# Mutating a minibinder against BolA-like protein 2

Target, BolA-like protein 2: MELSSDYLREKLQRGLEAEHVEVEDTTLNRCATSFRVLVVSAKFEGKPLLQRHRLVNECLAEELPHIHAFEQKTLTPEQWTRERRK

Starting binder: SMLEDIREDYLTKVANLFLKYERYLGDDDYYEYVDKIKQAKSEREMRRILREARRKFESVARNN

Backbone model:
């Protein structure tokens, strides 16, 4: 399975109705495929951090077994607004 | 505050670490380390707690 940043970004945008998604390919030379994602979605509102991360994992359930290292940051729109002002 | 921003970063790191090994762990394992990070008074202490969590979670995964 070939995984790209654009593929993951589009799937996260659709699956979580995200207003903003950043996907970084963090694969090191000669190492297994790795990504870091930032996802901003209203679907995260009222959910604790772990549950927000689980929603991402559910959205990418078919892809995650093929990703060696996966790091995520999950923000509500309000949290994203606060983060950007820093 | 700067310390609270750092704490939020470490809480995110604990969540990412826990989810990597989730199938070998229970939610109580996650909350144990969340509570420790919430009570930490410095980044040095938070870094130590994260190292401890990583060692424990990796050990549980090896012994599955």

All structures and binding outcomes described here were computed, not measured.

## Aspartate 5 to glutamate and alanine 15 to isoleucine

The first mutant changed the binder's aspartate 5 to glutamate and alanine 15 to isoleucine. Predicted affinity fell far below that of the parent sequence, the best design so far. Asp5 had formed a salt bridge with target Lys86, and Ala15 had rested against target Leu49. The mutant could not be placed reliably on the target, and neither mutation could be blamed individually.

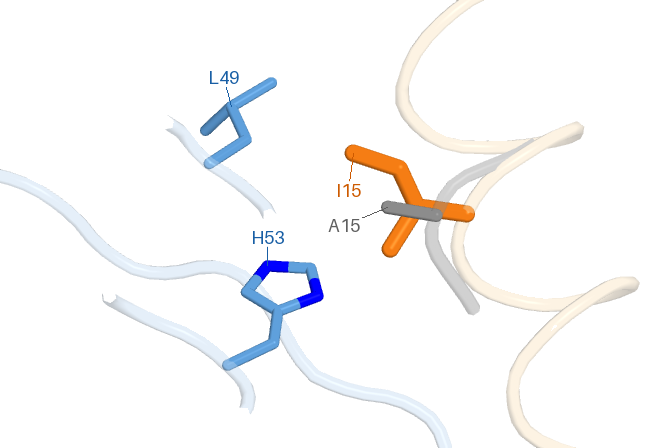
Alanine 15 to isoleucine near target Leu49 and His53, with the old side chain gray, the new one orange and target residues blue. Here and below, any dashes link polar atoms that lie close in one sampled model; the text goes by what most predictions agree on, which may be fewer bonds.

## Phenylalanine 18 to tyrosine

Relative to the parent sequence, phenylalanine 18 to tyrosine was predicted to disfavor complex formation. Both rings lay against target Leu50, but binder Asp27 lost its salt bridge to target Arg54. The added hydroxyl may have disturbed that neighboring pair.

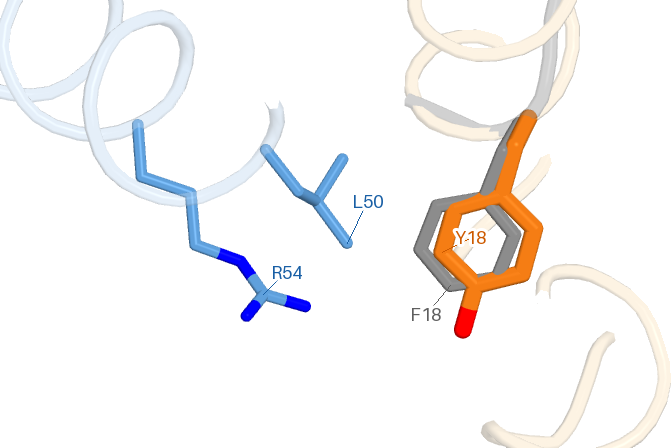
Phenylalanine 18 to tyrosine, with target Leu50 and Arg54.

## Leucine 11 to glutamate

The leucine 11 to glutamate mutant showed improved predicted binding and became the parent sequence. Either side chain only grazed target Leu49, so contacts did not explain the gain. A charged group may have suited this peripheral position better than a hydrophobic one.

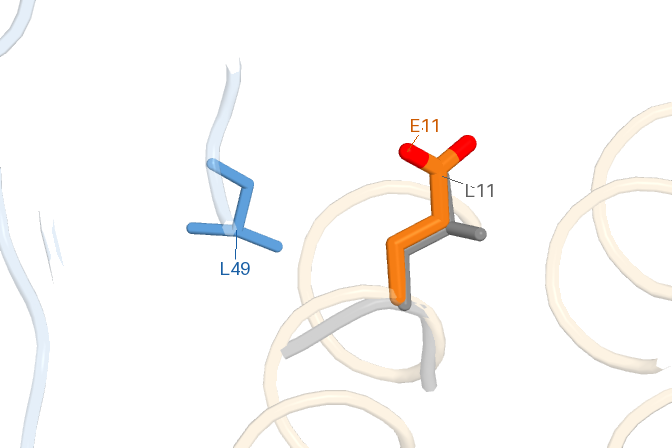
Leucine 11 to glutamate beside target Leu49.

## Tyrosine 30 to threonine

Tyrosine 30 to threonine gave a far worse predicted binder. Tyr30, on the binder's second helix, had leaned on target Leu50, and without it no dependable binding mode emerged. Threonine was probably too short to cover that leucine.

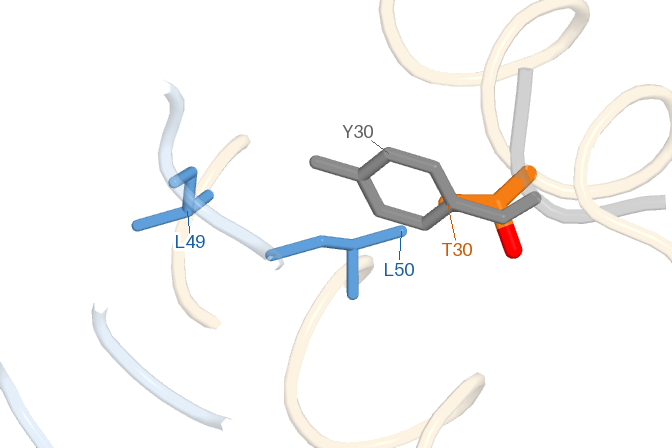
Tyrosine 30 to threonine, with target Leu49 and Leu50.

## Alanine 15 to isoleucine

Next came alanine 15 to isoleucine alone. Predicted affinity dropped sharply, and the binder's placement became uncertain. Isoleucine apparently did not fit where alanine's methyl group had met target Leu49, which could also account for the first mutant.

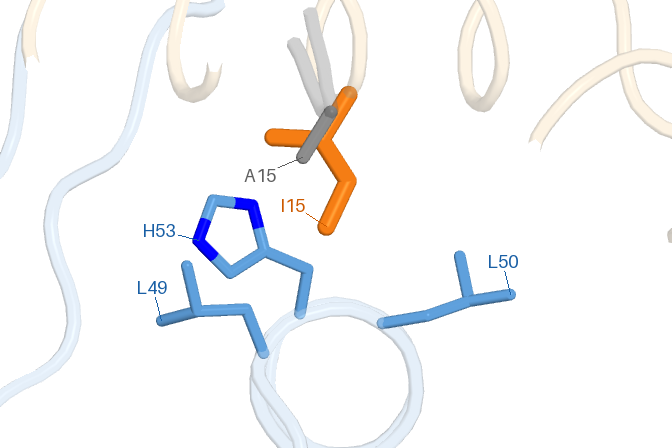
Alanine 15 to isoleucine among target Leu49, Leu50 and His53.

## Leucine 50 to phenylalanine and asparagine 64 to serine

Changing the binder's leucine 50 to phenylalanine and asparagine 64 to serine was predicted to favor complex formation, and both mutations were kept. Neither site, in the third helix and at the chain's end respectively, touched the target consistently before or after. The gain was unexplained and could not be assigned to either.

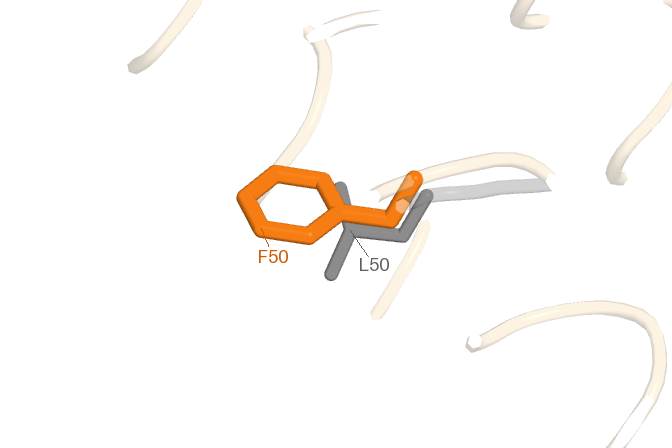
Binder leucine 50 to phenylalanine, with no target residue near enough to draw.

## Aspartate 9 to tryptophan and asparagine 16 to histidine

The mutant combining aspartate 9 to tryptophan and asparagine 16 to histidine showed greatly reduced predicted binding. Trp9 gave up a faint contact with target Lys73. His16 still met target Glu71 and the Gln72 backbone, but lacked the hydrogen bond Asn16 had made to target His53. Binder Asp5 also lost target Lys86, and binder Ala15 lost target His53, suggesting a disturbance along the first helix.

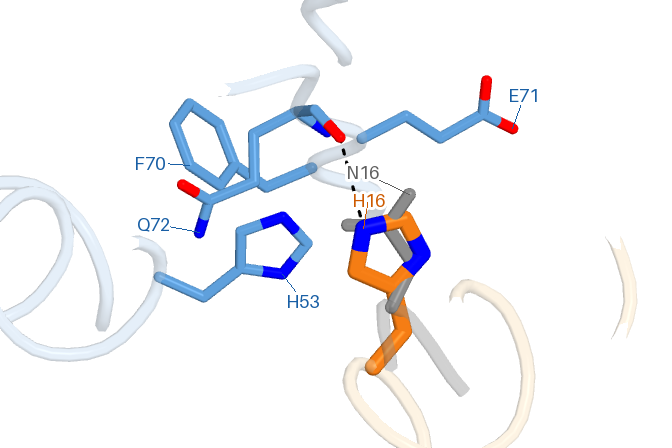
Asparagine 16 to histidine, with target His53, Phe70, Glu71 and Gln72.

## Arginine 48 to alanine

Arginine 48 to alanine brought essentially no change in predicted binding and was not kept. Neither residue at this third-helix position engaged the target steadily, so the long, charged side chain seemed dispensable.

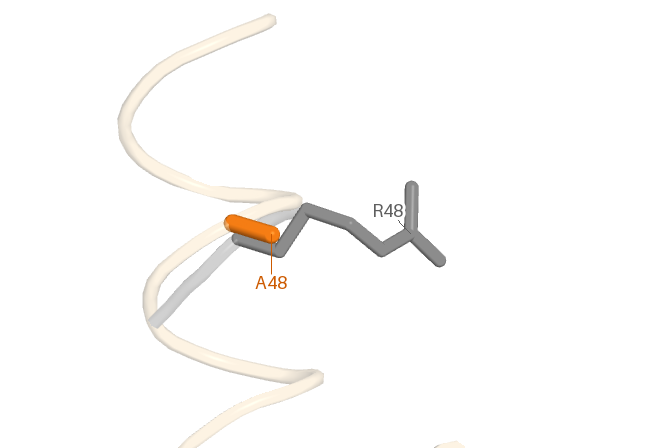
Arginine 48 to alanine, with no target residue within drawing range.

## Lysine 20 to histidine and aspartate 35 to asparagine

Lysine 20 to histidine was paired with aspartate 35 to asparagine. Predicted affinity rose, and both entered the parent sequence. His20 brushed target His68, whereas Lys20 had had no steady partner, and position 35 on the second helix had none in either form. So light a contact could not establish which mutation mattered.

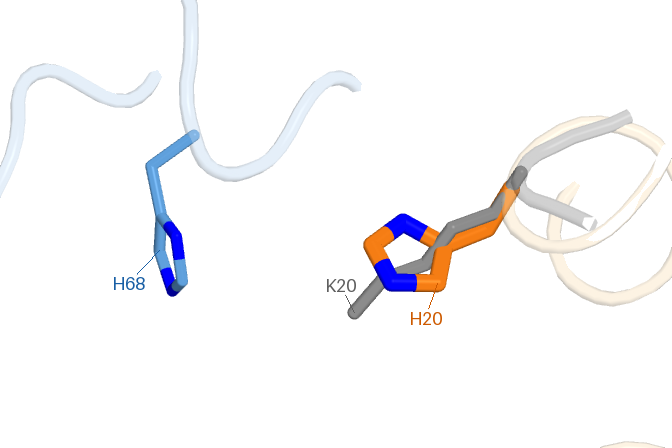
Lysine 20 to histidine beside target His68.

## Glutamate 11 to arginine

Relative to the parent sequence, glutamate 11 to arginine was predicted to disfavor complex formation strongly. The glancing contact with target Leu49 persisted, but binder Asn16 lost its hydrogen bond to target His53. Merely being charged was evidently not enough here, and arginine's positive charge or length may have unsettled the helix's position.

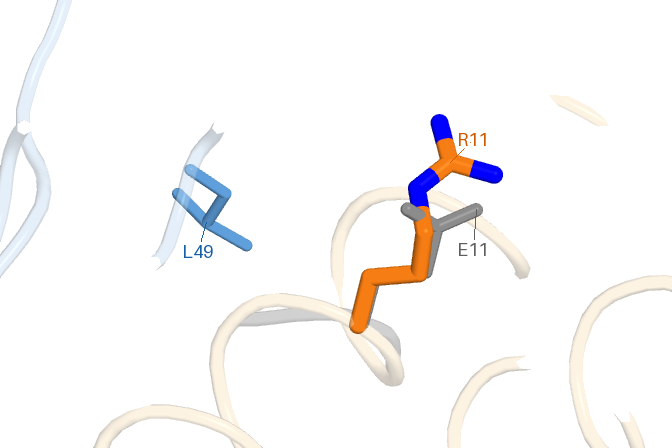
Glutamate 11 to arginine beside target Leu49.

## Asparagine 16 to histidine

The single asparagine 16 to histidine mutant showed much weaker computed binding. His16 lay against target Glu71 and Gln72 and kept the hydrogen bond to the latter's backbone, but lost the one to target His53. A ring seemed a poor substitute for the compact amide, even without Trp9 in the binder.

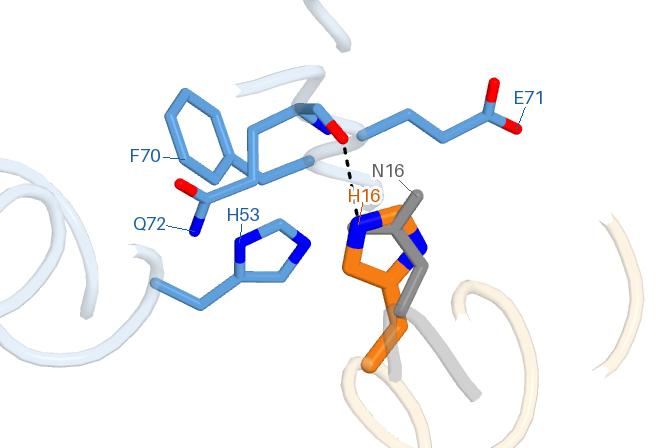
Asparagine 16 to histidine among target His53, Phe70, Glu71 and Gln72.

## Alanine 15 to tyrosine and asparagine 16 to threonine

Alanine 15 to tyrosine with asparagine 16 to threonine made a far worse predicted binder, with no reliable docked arrangement. Ala15 had nestled against target Leu49 and His53, while Asn16 had linked target His53, Glu71 and Gln72. Tyrosine may have been too bulky or threonine too short, but their effects were not separated.

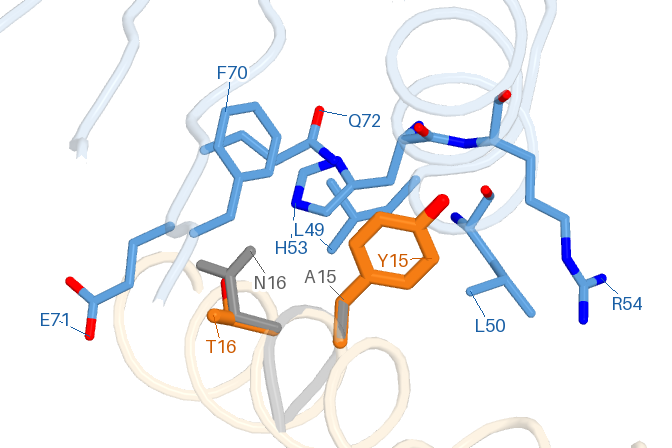
Alanine 15 to tyrosine and asparagine 16 to threonine, laid onto the parent's pose near target Leu49, His53, Glu71 and Gln72.

## Glutamate 11 to leucine and phenylalanine 18 to tyrosine

Another mutant joined glutamate 11 to leucine with phenylalanine 18 to tyrosine. Predicted affinity was greatly lowered. Their respective contacts with target Leu49 and Leu50 survived, but the hydrogen bond from binder Asn16 to target His53 and the salt bridge from binder Asp27 to target Arg54 did not. Earlier single mutants suggested that both changes contributed.

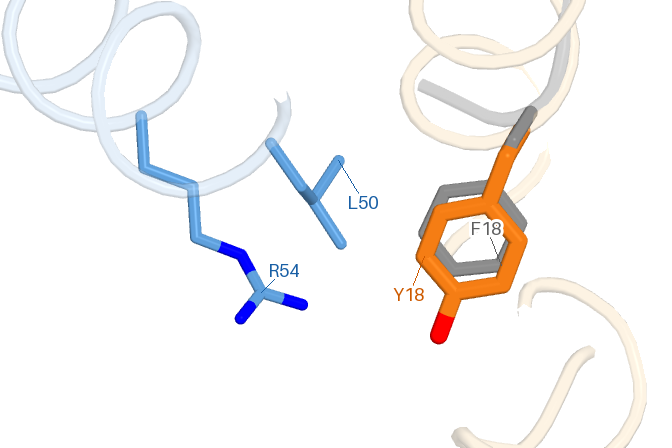
Phenylalanine 18 to tyrosine near target Leu50 and Arg54.

## Phenylalanine 18 to aspartate

Phenylalanine 18 to aspartate was predicted to disfavor complex formation heavily, and no trustworthy bound structure was found. A short carboxylate, costly to remove from water, probably could not replace the ring that had covered target Leu50.

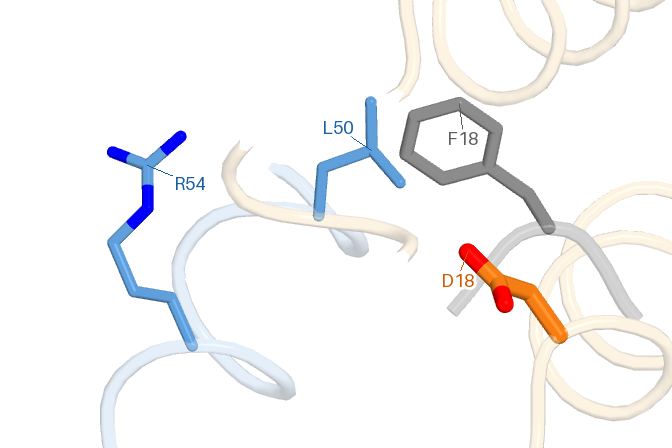
Phenylalanine 18 to aspartate, with target Leu50 and Arg54.

## Glutamate 11 to histidine and lysine 56 to leucine

The mutant carrying glutamate 11 to histidine and lysine 56 to leucine showed roughly unchanged predicted binding and was not kept. His11 sat more fully against target Leu49, while position 56 on the third helix made no lasting contact either way. Unless the two mutations offset each other, position 11 did not require a negative charge.

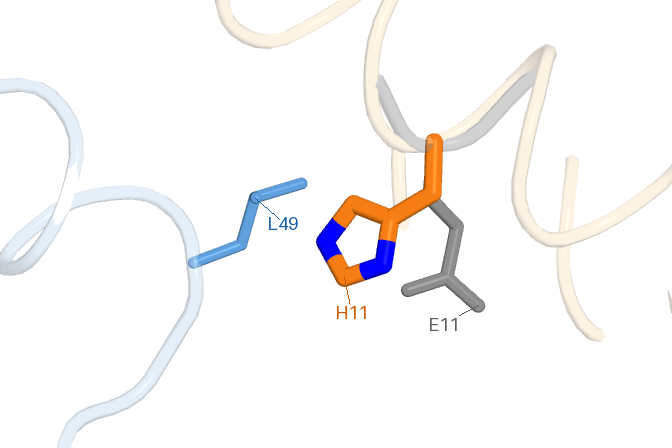
Glutamate 11 to histidine beside target Leu49.

## Phenylalanine 18 to lysine

Phenylalanine 18 to lysine yielded a worse predicted binder. Lys18 still reached target Leu50 but brought a positive charge close to target Arg54. Repulsion may explain the loss, and lysine's long hydrocarbon stem may explain why it was milder than with aspartate.

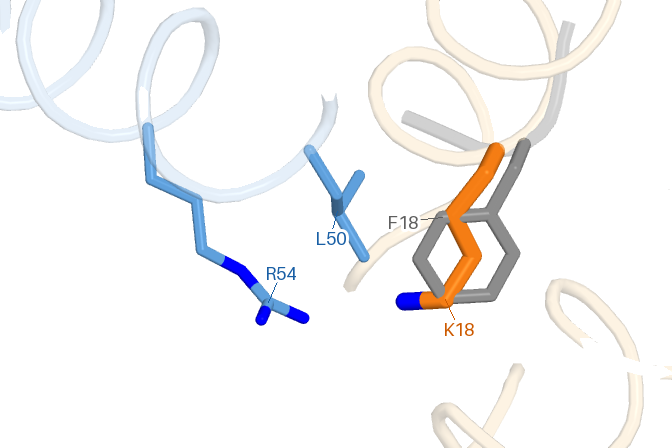
Phenylalanine 18 to lysine, with target Leu50 and Arg54.

## Glutamate 8 to alanine and glutamate 52 to alanine

Glutamate 8 to alanine came together with glutamate 52 to alanine. Predicted affinity was neither clearly raised nor lowered, and the parent sequence stood. Neither site, on the first and third helices respectively, held a steady target contact in parent or mutant.

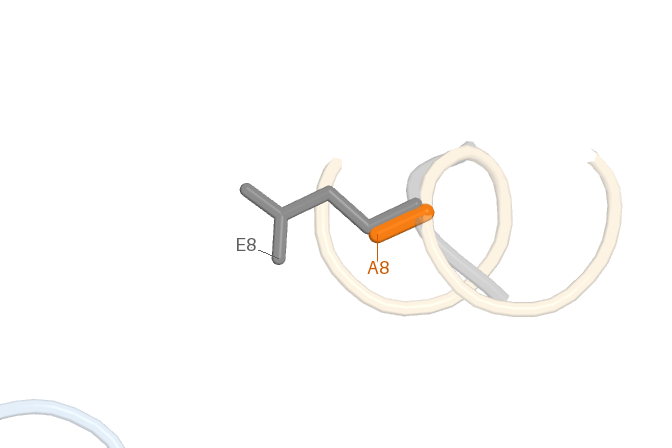
Glutamate 8 to alanine, with no target residue close enough to show.

## Alanine 15 to leucine

Relative to the parent sequence, alanine 15 to leucine was predicted to disfavor complex formation severely, leaving the binding mode unresolved. Like isoleucine, leucine seemed to overfill the space beside target Leu49 and His53.

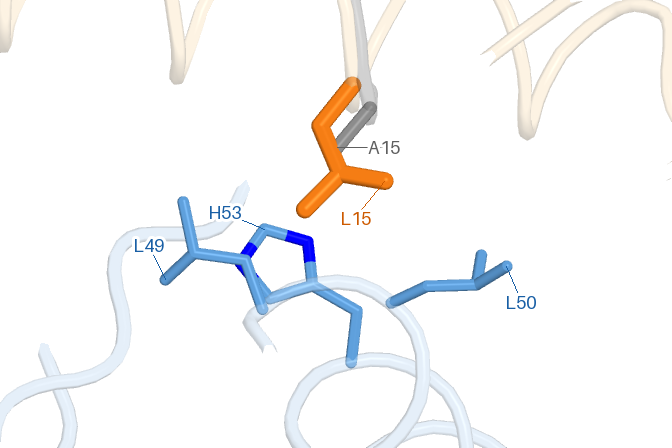
Alanine 15 to leucine among target Leu49, Leu50 and His53.

## Alanine 15 to valine

The alanine 15 to valine mutant showed improved predicted binding and became the parent sequence. Val15 retained the contacts with target Leu49 and His53 and added target Leu50. One carbon smaller than leucine or isoleucine, valine plausibly filled the space without crowding it.

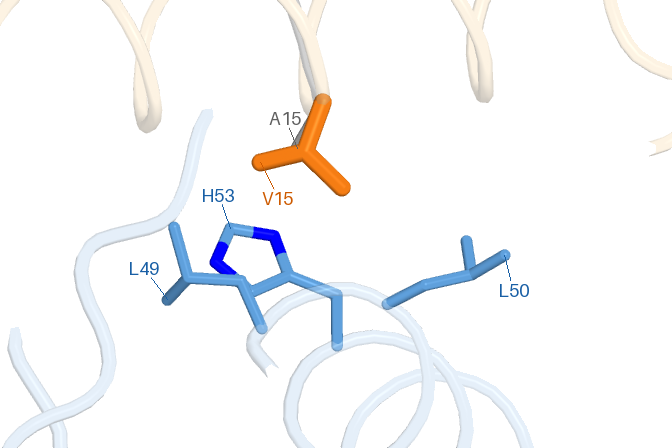
Alanine 15 to valine among target Leu49, Leu50 and His53.

## The final design and what the target wants

Best design overall: SMLEDIREDYETKVVNLFLHYERYLGDDDYYEYVNKIKQAKSEREMRRIFREARRKFESVARNS

This binder carried leucine 11 to glutamate, alanine 15 to valine, lysine 20 to histidine, aspartate 35 to asparagine, leucine 50 to phenylalanine and asparagine 64 to serine. It was predicted to bind far better than the starting design, with a confidently modelled interface.

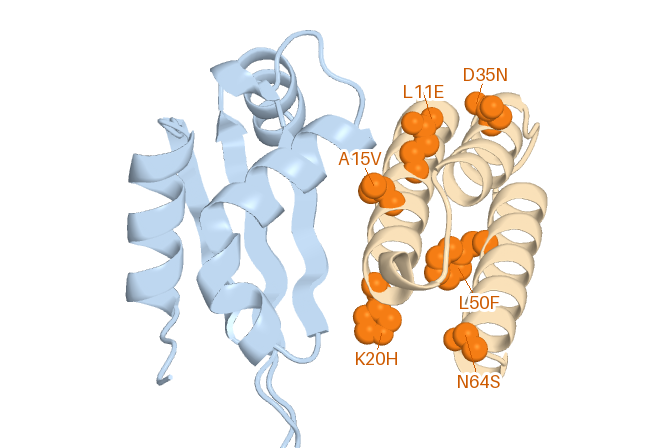
The final complex, with the target pale blue, the binder pale orange and the mutated side chains as orange spheres.

The predictions favored close hydrophobic cover of target Leu49, Leu50 and His53, supplied by binder Val15, Phe18, Leu19 and Tyr30. Position 15 called for a small nonpolar residue, with valine ahead of alanine. Position 18 did best with phenylalanine, and position 30 preferred tyrosine's ring to threonine.

Polar contacts bordered this patch. Binder Asn16 met target Glu71 and hydrogen-bonded to the Gln72 backbone. Its bond to target His53 was not among the final contacts, so compact shape may have mattered more than that bond. Acidic binder residues paired with basic target residues: Glu22 and Asp27 with Arg54, Asp5 with Lys86 and, in the final model, Glu8 with Arg82. At binder position 11, glutamate was favored and histidine appeared tolerable.

The predictions argued against side chains larger than valine at binder position 15, histidine at 16, a hydroxyl or charge at 18, and arginine or leucine at 11.